Notebook: a 92-residue minibinder against a putative pre-16S rRNA nuclease from Acidocella

The target is a putative pre-16S rRNA nuclease from Acidocella, possibly one domain of it.

Target sequence: MPLYNLADFSAQLAPGARLLGLDPGSKRIGVALSDVNRQIASPCTTLVRAKMKQNAAEIAAIAAKEGVGGLIIGLPLDGEQKLGPRAQAARDWAHGISAATGLPVAMVDESYTTAETHERLIEAGVSRARRDEIIDKLAAQAILQKALDALRA

Starting binder sequence: SKLKKLGEKLKEVFESKPKWTEEEAIEVISKVAKKVGIKKEHLKKLKELAKEAFKNGESQALLEDDDFVYLFMIQVRNGNVAFSVIPVKEKQ

Structure prediction before any mutation:
Amino acid sequence: MPLYNLADFSAQLAPGARLLGLDPGSKRIGVALSDVNRQIASPCTTLVRAKMKQNAAEIAAIAAKEGVGGLIIGLPLDGEQKLGPRAQAARDWAHGISAATGLPVAMVDESYTTAETHERLIEAGVSRARRDEIIDKLAAQAILQKALDALRA
Amino acid sequence: SKLKKLGEKLKEVFESKPKWTEEEAIEVISKVAKKVGIKKEHLKKLKELAKEAFKNGESQALLEDDDFVYLFMIQVRNGNVAFSVIPVKEKQ
């Protein structure tokens, strides 16, 4: 299954299907979920980065439970140098996830900030490990929200 | 961990209803607060968060019960309302 641009991606979606946002890191995968009207991205969960078979099964289970019909995956681009090693790894992972889940995938550039929330968590004495887990799902939320905003335009 | 299991049990209350009024959103947020165990004395703060979200598109705050601190997030976009409750810390 190819990776779609957002216009072609939109054509793959059943009416009322939600979208799942994914931010794959080296240790964890941030997960966010849209509403049925695809207006708002909300943080969902954080998965441990594992082998493709395990992570694809976890993502497929969430997708089945929540009525997800498509995936948005963050693409770590670098100005005009669009496909560095991190970006190519993210695209390879996106292809694998799409093939294993059977869900259409589009990628969006990562461009977001979690600084205010991170400051609140530090001030509240939240552990570094827990802060990382929370921030990862908020990053996935930002990635998904960017796609939702673009699909609406 | 206890925090991760709690987060899974509380699983985000996500309401996907076009054209929610502020009053309807406050009612839903109050129901979620009861499920989490947020004390009645904090309901005024939750109403303020909802009003802020309707004004600014989003709001967030840390609230707590006896056992946990939670991140409450409320988003409003084009008449759609969502809120998220994430347990962030177990209290000593």

Every structure and every binding effect described here is inferred by computation; none has been observed in an experiment.

Step 1 makes four substitutions in the starting binder: K4P on helix 1, P18V in a loop, L62N on strand 1 and R77V on strand 2. The variant is far inferior by the score, so the starting binder remains the working design. Before the change, Arg77 forms a salt bridge with target Asp149 and lies against target Ile40 and Gln145, while Leu62 rests on target Arg120. Lys4 and Pro18 make only slight contact. Afterwards the model no longer places the binder reliably. Valine has no charge to offer Asp149, which may contribute, but the four changes cannot be separated.

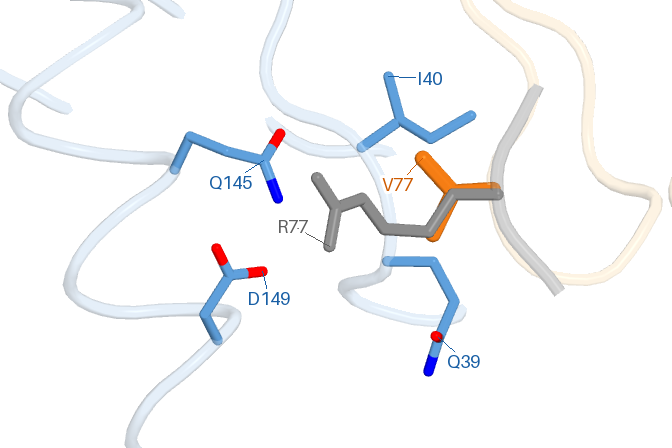
Close-up of R77V laid onto the earlier design's pose, with the old side chain gray, the new one orange and target residues Gln39, Ile40, Gln145 and Asp149 blue. Only one of the repeated predictions is pictured each time, with dashes for its possible hydrogen bonds; the description keeps to bonds found in a majority of the models.

Step 2 returns to the working design and combines L3S on helix 1, M73N and R77L on strand 2, and A82Q on strand 3. By the model, this variant is much less likely to bind, and it is set aside. Leu3 had covered target Arg130, Met73 had met target Leu138, and Ala82 had sat against target Ile40. Again no dependable placement is left to compare. Leucine, like valine, cannot replace the charge that Arg77 presents to target Asp149, so losing that pair is one plausible cause among several.

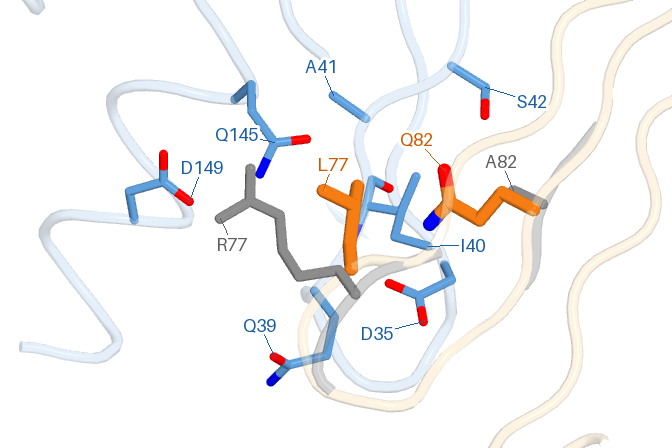
Close-up of R77L and A82Q laid onto the earlier design's pose, with target residues including Gln39, Ile40, Gln145 and Asp149.

Step 3 tests a single substitution, F14N, on helix 1. It is predicted to leave the stability of the complex essentially unchanged, and the working design stays as it is. Neither Phe14 nor its asparagine replacement holds a lasting contact with the target. That fits the flat result: swapping a large aromatic for a small polar side chain here alters nothing the target feels.

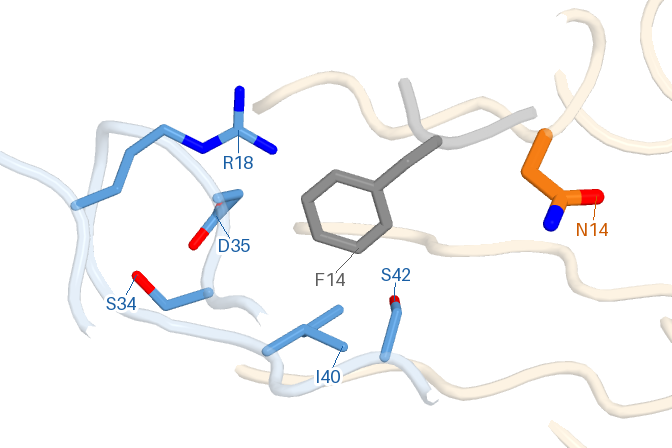
Close-up of F14N, with target residues Arg18, Ser34, Asp35, Ile40 and Ser42.

Step 4 brings together L3I on helix 1, L62R on strand 1, R77Q on strand 2 and S84D on strand 3. The combination is predicted to destabilize the complex strongly, and it is not kept. In the working design Ser84 sits against target Pro43, and Leu62 against target Arg120. The variant has no trustworthy placement. L62R would put a positive charge where the target already has one, and glutamine lacks the charge that pairs with target Asp149; either may matter, though neither was tested alone.

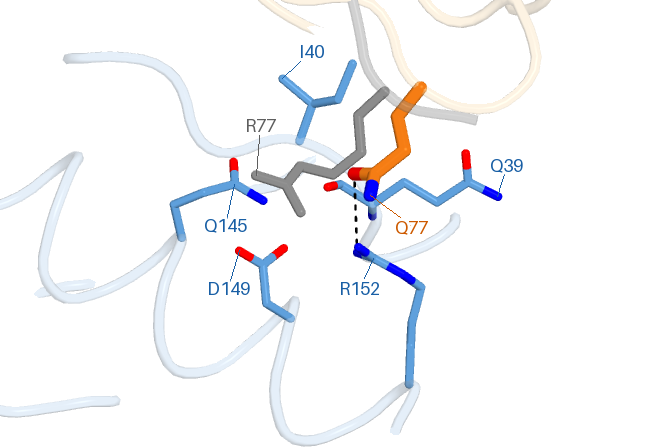
Close-up of R77Q, with target residues Gln39, Ile40, Gln145, Asp149 and Arg152.

Step 5 isolates position 62 with L62I, on strand 1. By the score it is neither superior nor inferior to any meaningful degree, and the working design is unchanged. Leucine lies firmly on target Arg120; isoleucine makes lighter contact with target Arg120, Leu121 and Ala124. The two side chains are alike in size and both nonpolar, which probably explains why the exchange is tolerated.

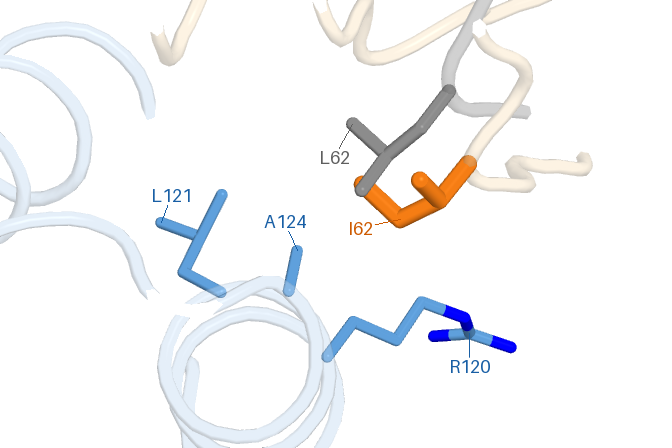
Close-up of L62I, with target residues Arg120, Leu121 and Ala124.

Step 6 joins K4Y on helix 1, M73Y and R77H on strand 2, and V88Y on strand 3. The resulting binder is much less likely to bind, by the model, and the working design stands. Val88 had nestled against target Leu121, Val126 and Ile134, and Met73 against target Leu138. With all four changes, the placement becomes unreliable. Tyrosine is far bulkier than valine, so crowding at position 88 is a possible factor, alongside the loss of Arg77.

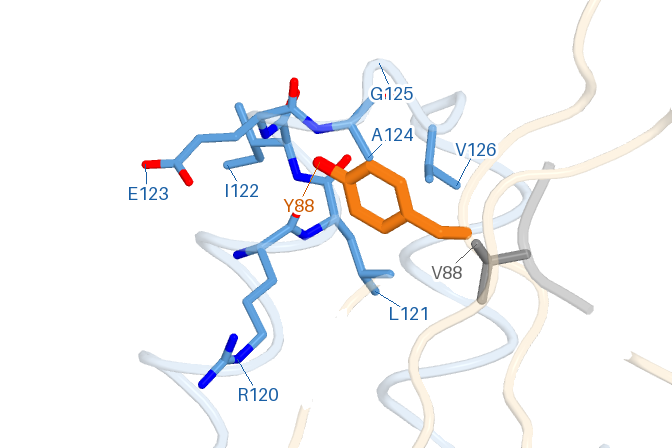
Close-up of V88Y laid onto the earlier design's pose, with target residues including Leu121, Ala124, Gly125 and Val126.

Step 7 makes one substitution, K89R, near the end of strand 3. The model sees no real difference in the likelihood of binding, and lysine is retained. Both side chains hydrogen-bond to the backbone of target Ala124 and lie along target Gly125, with arginine also reaching target Val126. Keeping the positive charge and the hydrogen bond plausibly keeps the result level.

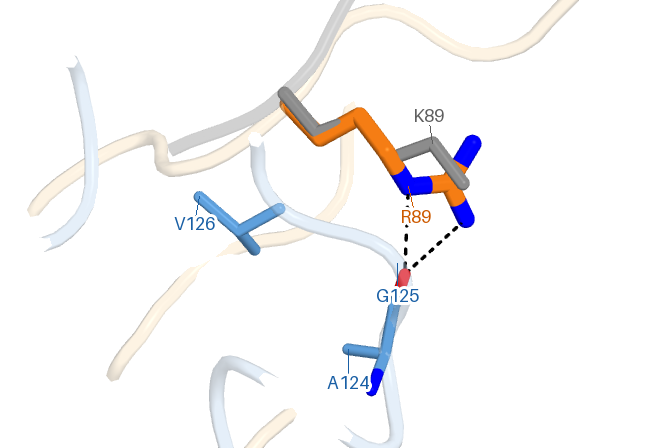
Close-up of K89R, with target residues Ala124, Gly125 and Val126.

Step 8 applies L3M and K4R on helix 1, N78D in the loop after strand 2, and I86Q on strand 3. It is inferior by the score, plainly though not drastically, and is dropped. Asp78 gives up a hydrogen bond to target Gln39 but gains a salt bridge with target Arg152. Gln86 trades contact with target Pro43 for a hydrogen bond to target Lys137. Met3 touches target Arg130 only lightly, and Arg4 reaches nothing steadily. The new polar contacts may not repay the lost nonpolar ones.

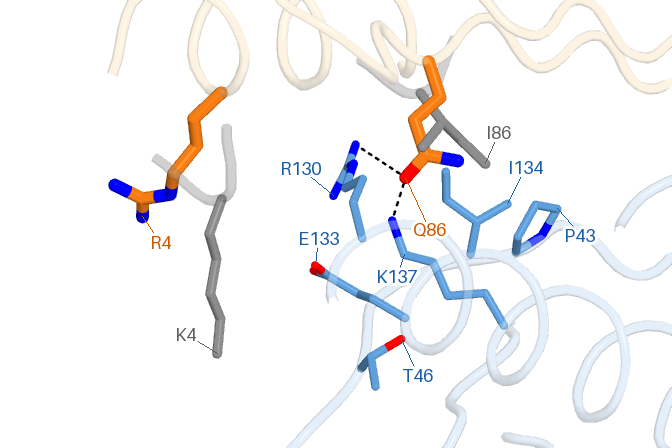
Close-up of I86Q and K4R, with target residues including Pro43, Arg130, Glu133, Ile134 and Lys137.

Step 9 tries L43Q alone, on helix 3. It is predicted to stabilize the complex, and Gln43 enters the working design. Neither the leucine nor the glutamine has a steady contact with the target, so the interface offers no explanation for the gain.

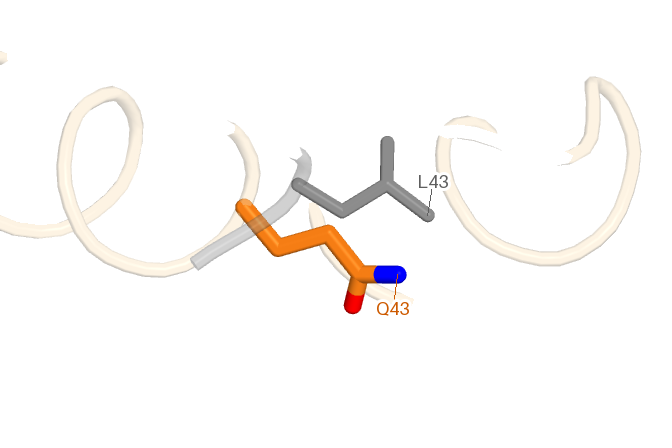
Close-up of L43Q, where no target residue is close enough to be drawn.

Step 10 adds K34D on helix 2, Q60E on strand 1, and P87E and V88A on strand 3. This set is superior by the score, and all four substitutions are carried forward. Glu60 keeps the hydrogen bond to target Thr117 and adds a salt bridge with target Arg120, where opposite charges offer a likely benefit. Position 87 still uses its backbone to hydrogen-bond to target Arg130. Ala88 makes fainter contact than valine did, while the binder's Ile86 newly meets target Ile134. Residue 34 stays clear of the target. The gain belongs to the set, not to any one member.

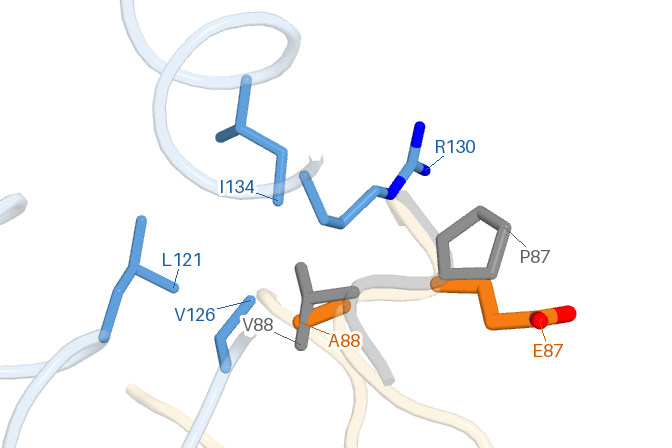
Close-up of V88A and P87E, with target residues Leu121, Val126, Arg130 and Ile134.

Step 11 takes this new working design and introduces E60Q, R77E, E87A and K89R. By the model the variant is far less likely to bind, and nothing is kept. The whole binder settles in a different pose. Gln60 now meets target Pro43, Glu77 lies near target Val126 and Ser127, and Arg89 takes over the salt bridge with target Asp149. A negative side chain at 77 cannot pair with that aspartate, which may help explain the shift.

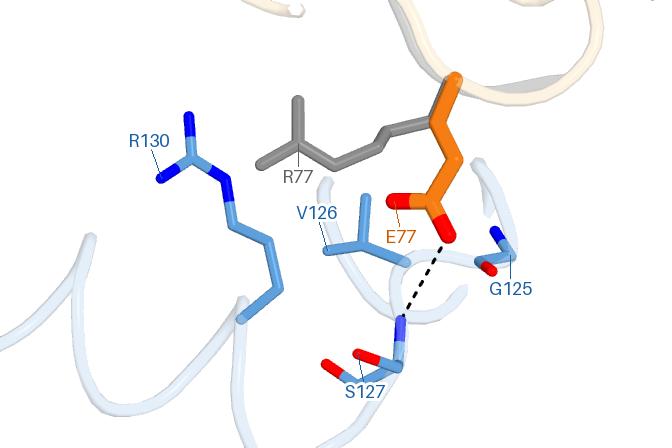
Close-up of R77E, with the old binder laid onto the new pose and target residues Gly125, Val126, Ser127 and Arg130.

Step 12 tests L71Y on strand 2, N78Y in the following loop, and A82K and E87S on strand 3. Together they are predicted to destabilize the complex greatly, so the working design is unchanged. Yet many contacts survive: Tyr71 lies on target Leu138, Tyr78 on target Gln39 and Arg152, Lys82 still meets target Ile40, and the backbone of Ser87 keeps its bond to target Arg130. Met73 moves from target Leu138 to Gln141. These modest shifts do not account for so large a drop.

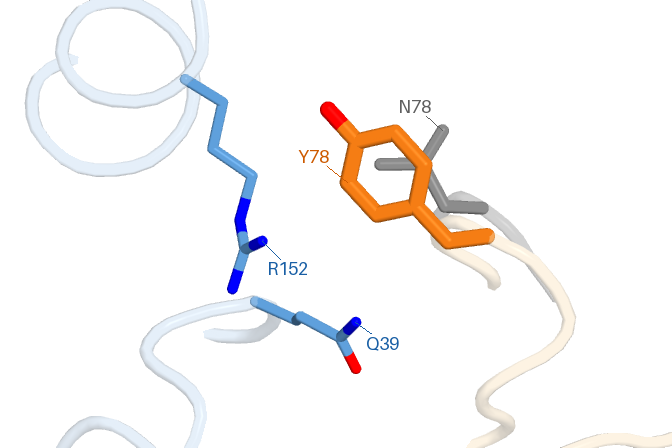
Close-up of N78Y, with target residues Gln39 and Arg152.

Step 13 combines E60D on strand 1, Q75L on strand 2, and E87K and A88L on strand 3. The variant is far inferior by the score and is discarded. Asp60 retains the salt bridge with target Arg120 but loses target Thr117. Leu75 still covers target Ile40, but a nonpolar side chain cannot keep the hydrogen bond Gln75 makes to the backbone of target Ala41, a likely part of the cost. Ser84 and Ile86 also lose target Pro43, even as Leu88 gains firmer contact with target Leu121 and Val126.

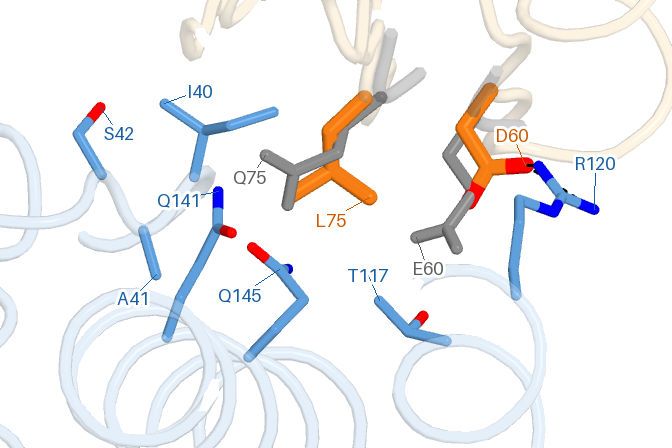
Close-up of Q75L and E60D, with target residues including Ile40, Ala41, Thr117, Arg120 and Gln141.

Step 14 makes N78K in the loop, with V81L, A88V and K89E on strand 3. Binding is much less likely by the model, and the working design holds. Lys78 loses the hydrogen bond to target Gln39, and Leu81 touches target Ile40 as lightly as valine did. Val88 regains close contact with target Leu121, Val126 and Ile134, without rescuing the variant. Glu89 no longer bonds to the backbone of target Ala124; reversing the charge there is a plausible contributor.

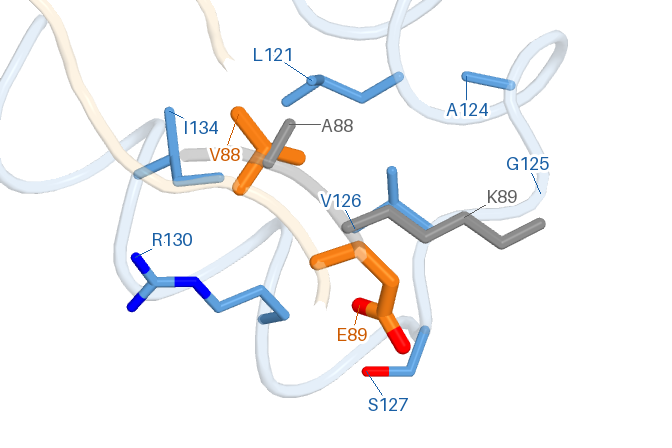
Close-up of A88V and K89E, with target residues including Leu121, Ala124, Val126, Arg130 and Ile134.

Step 15 pairs R77K on strand 2 with E87V, A88V and K89E on strand 3. A strong destabilization of the complex is predicted, and no change is retained. Lys77 preserves the salt bridge with target Asp149 but drops contact with target Gln39 and Gln145, as might be expected of a slimmer side chain. Val88 again packs well, and the backbone bond from position 87 persists. Glu89 once more lacks the bond to target Ala124, though its share of the loss is not isolated.

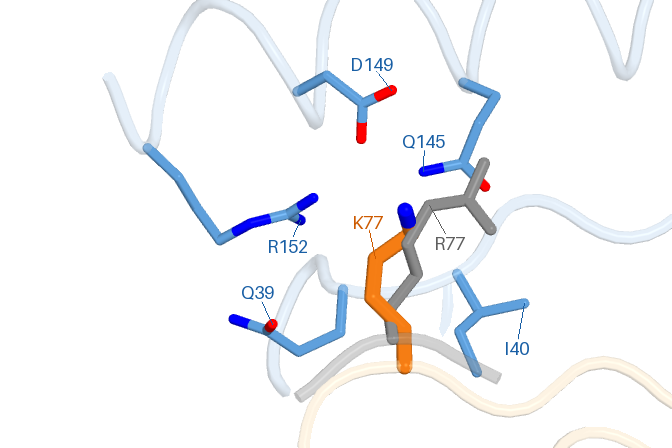
Close-up of R77K, with target residues Gln39, Ile40, Gln145, Asp149 and Arg152.

Step 16 introduces A50T on helix 3, M73F on strand 2, and N80Y and A82G on strand 3. The variant is superior by the score and becomes the working design. Phe73 leaves target Leu138 for target Pro43 and Gln141. Tyr80 keeps target Gln39 and Ile40 and extends to Asn37, a gain its larger aromatic side chain may explain. Gly82 only grazes target Ile40, and residue 50 has no steady contact before or after. The four effects remain unseparated.

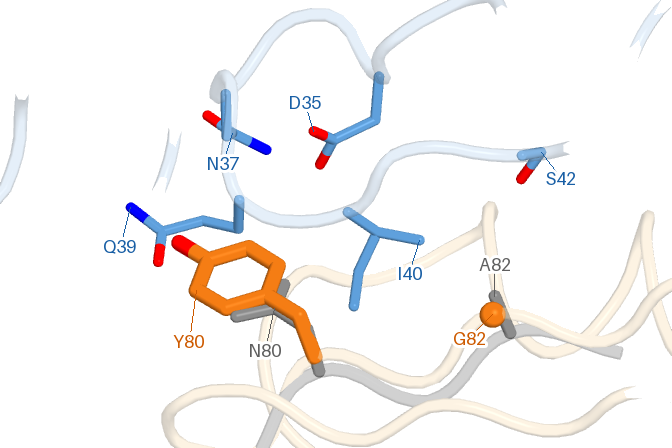
Close-up of N80Y and A82G, with target residues Asp35, Asn37, Gln39, Ile40 and Ser42.

Step 17 tests L71I, F73M and Q75E on strand 2 with Y80L on strand 3. It is far inferior by the score, and the working design survives intact. Met73 returns to target Leu138, and Leu80 loses target Asn37. Glu75 gives up both the packing against target Ile40 and the hydrogen bond to the backbone of target Ala41, keeping only faint contact with target Gln141 and Gln145. Losing these contacts probably hurts, though no single substitution can be blamed.

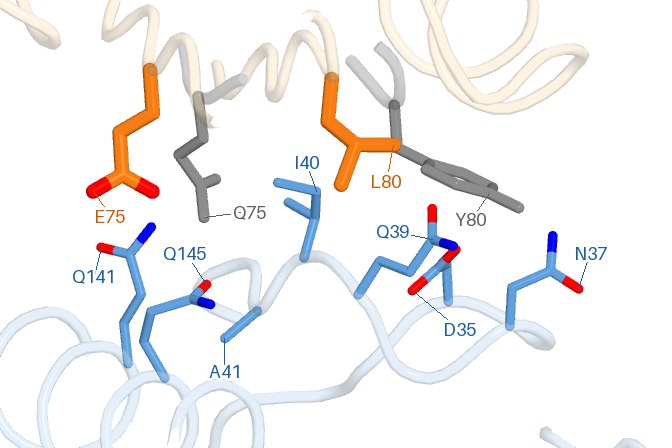
Close-up of Y80L and Q75E, with target residues including Asn37, Gln39, Ile40, Ala41 and Gln141.

The best design overall is therefore the one reached at step 16, far superior to the starting binder by the score: SKLKKLGEKLKEVFESKPKWTEEEAIEVISKVADKVGIKKEHQKKLKELTKEAFKNGESEALLEDDDFVYLFFIQVRNGYVGFSVIEAKEKQ

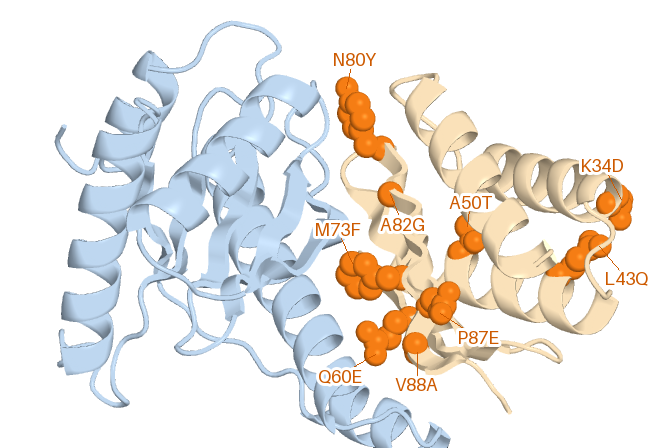
The whole final complex, with the target pale blue, the binder pale orange and the side chains that differ from the start shown as orange spheres.

Taken together, the predictions favor a binder that meets this target through its three strands. Position 77 wants arginine, facing target Asp149: every replacement tried there came in a losing set, even lysine, which kept the salt bridge. Position 60 suits glutamate, opposite target Arg120 and Thr117. Position 75 favors glutamine, which holds the backbone of target Ala41, and position 89 needs a positive side chain near target Ala124. Around target Ile40 and Pro43, the predictions favor aromatic residues at 73 and 80, with Ser84 and Ile86 beside them. Position 62 accepts leucine or isoleucine, and a small alanine at 88 is enough. At 87 the contact comes from the backbone, so its side chain's role remains unclear. What to avoid, with the caution due to combined changes, is a negative charge at 77 or 89, loss of the glutamine at 75, and polar or charged replacements at 62. Lastly, Gln43 is a reminder that a predicted gain can arise away from the interface, without a contact to explain it.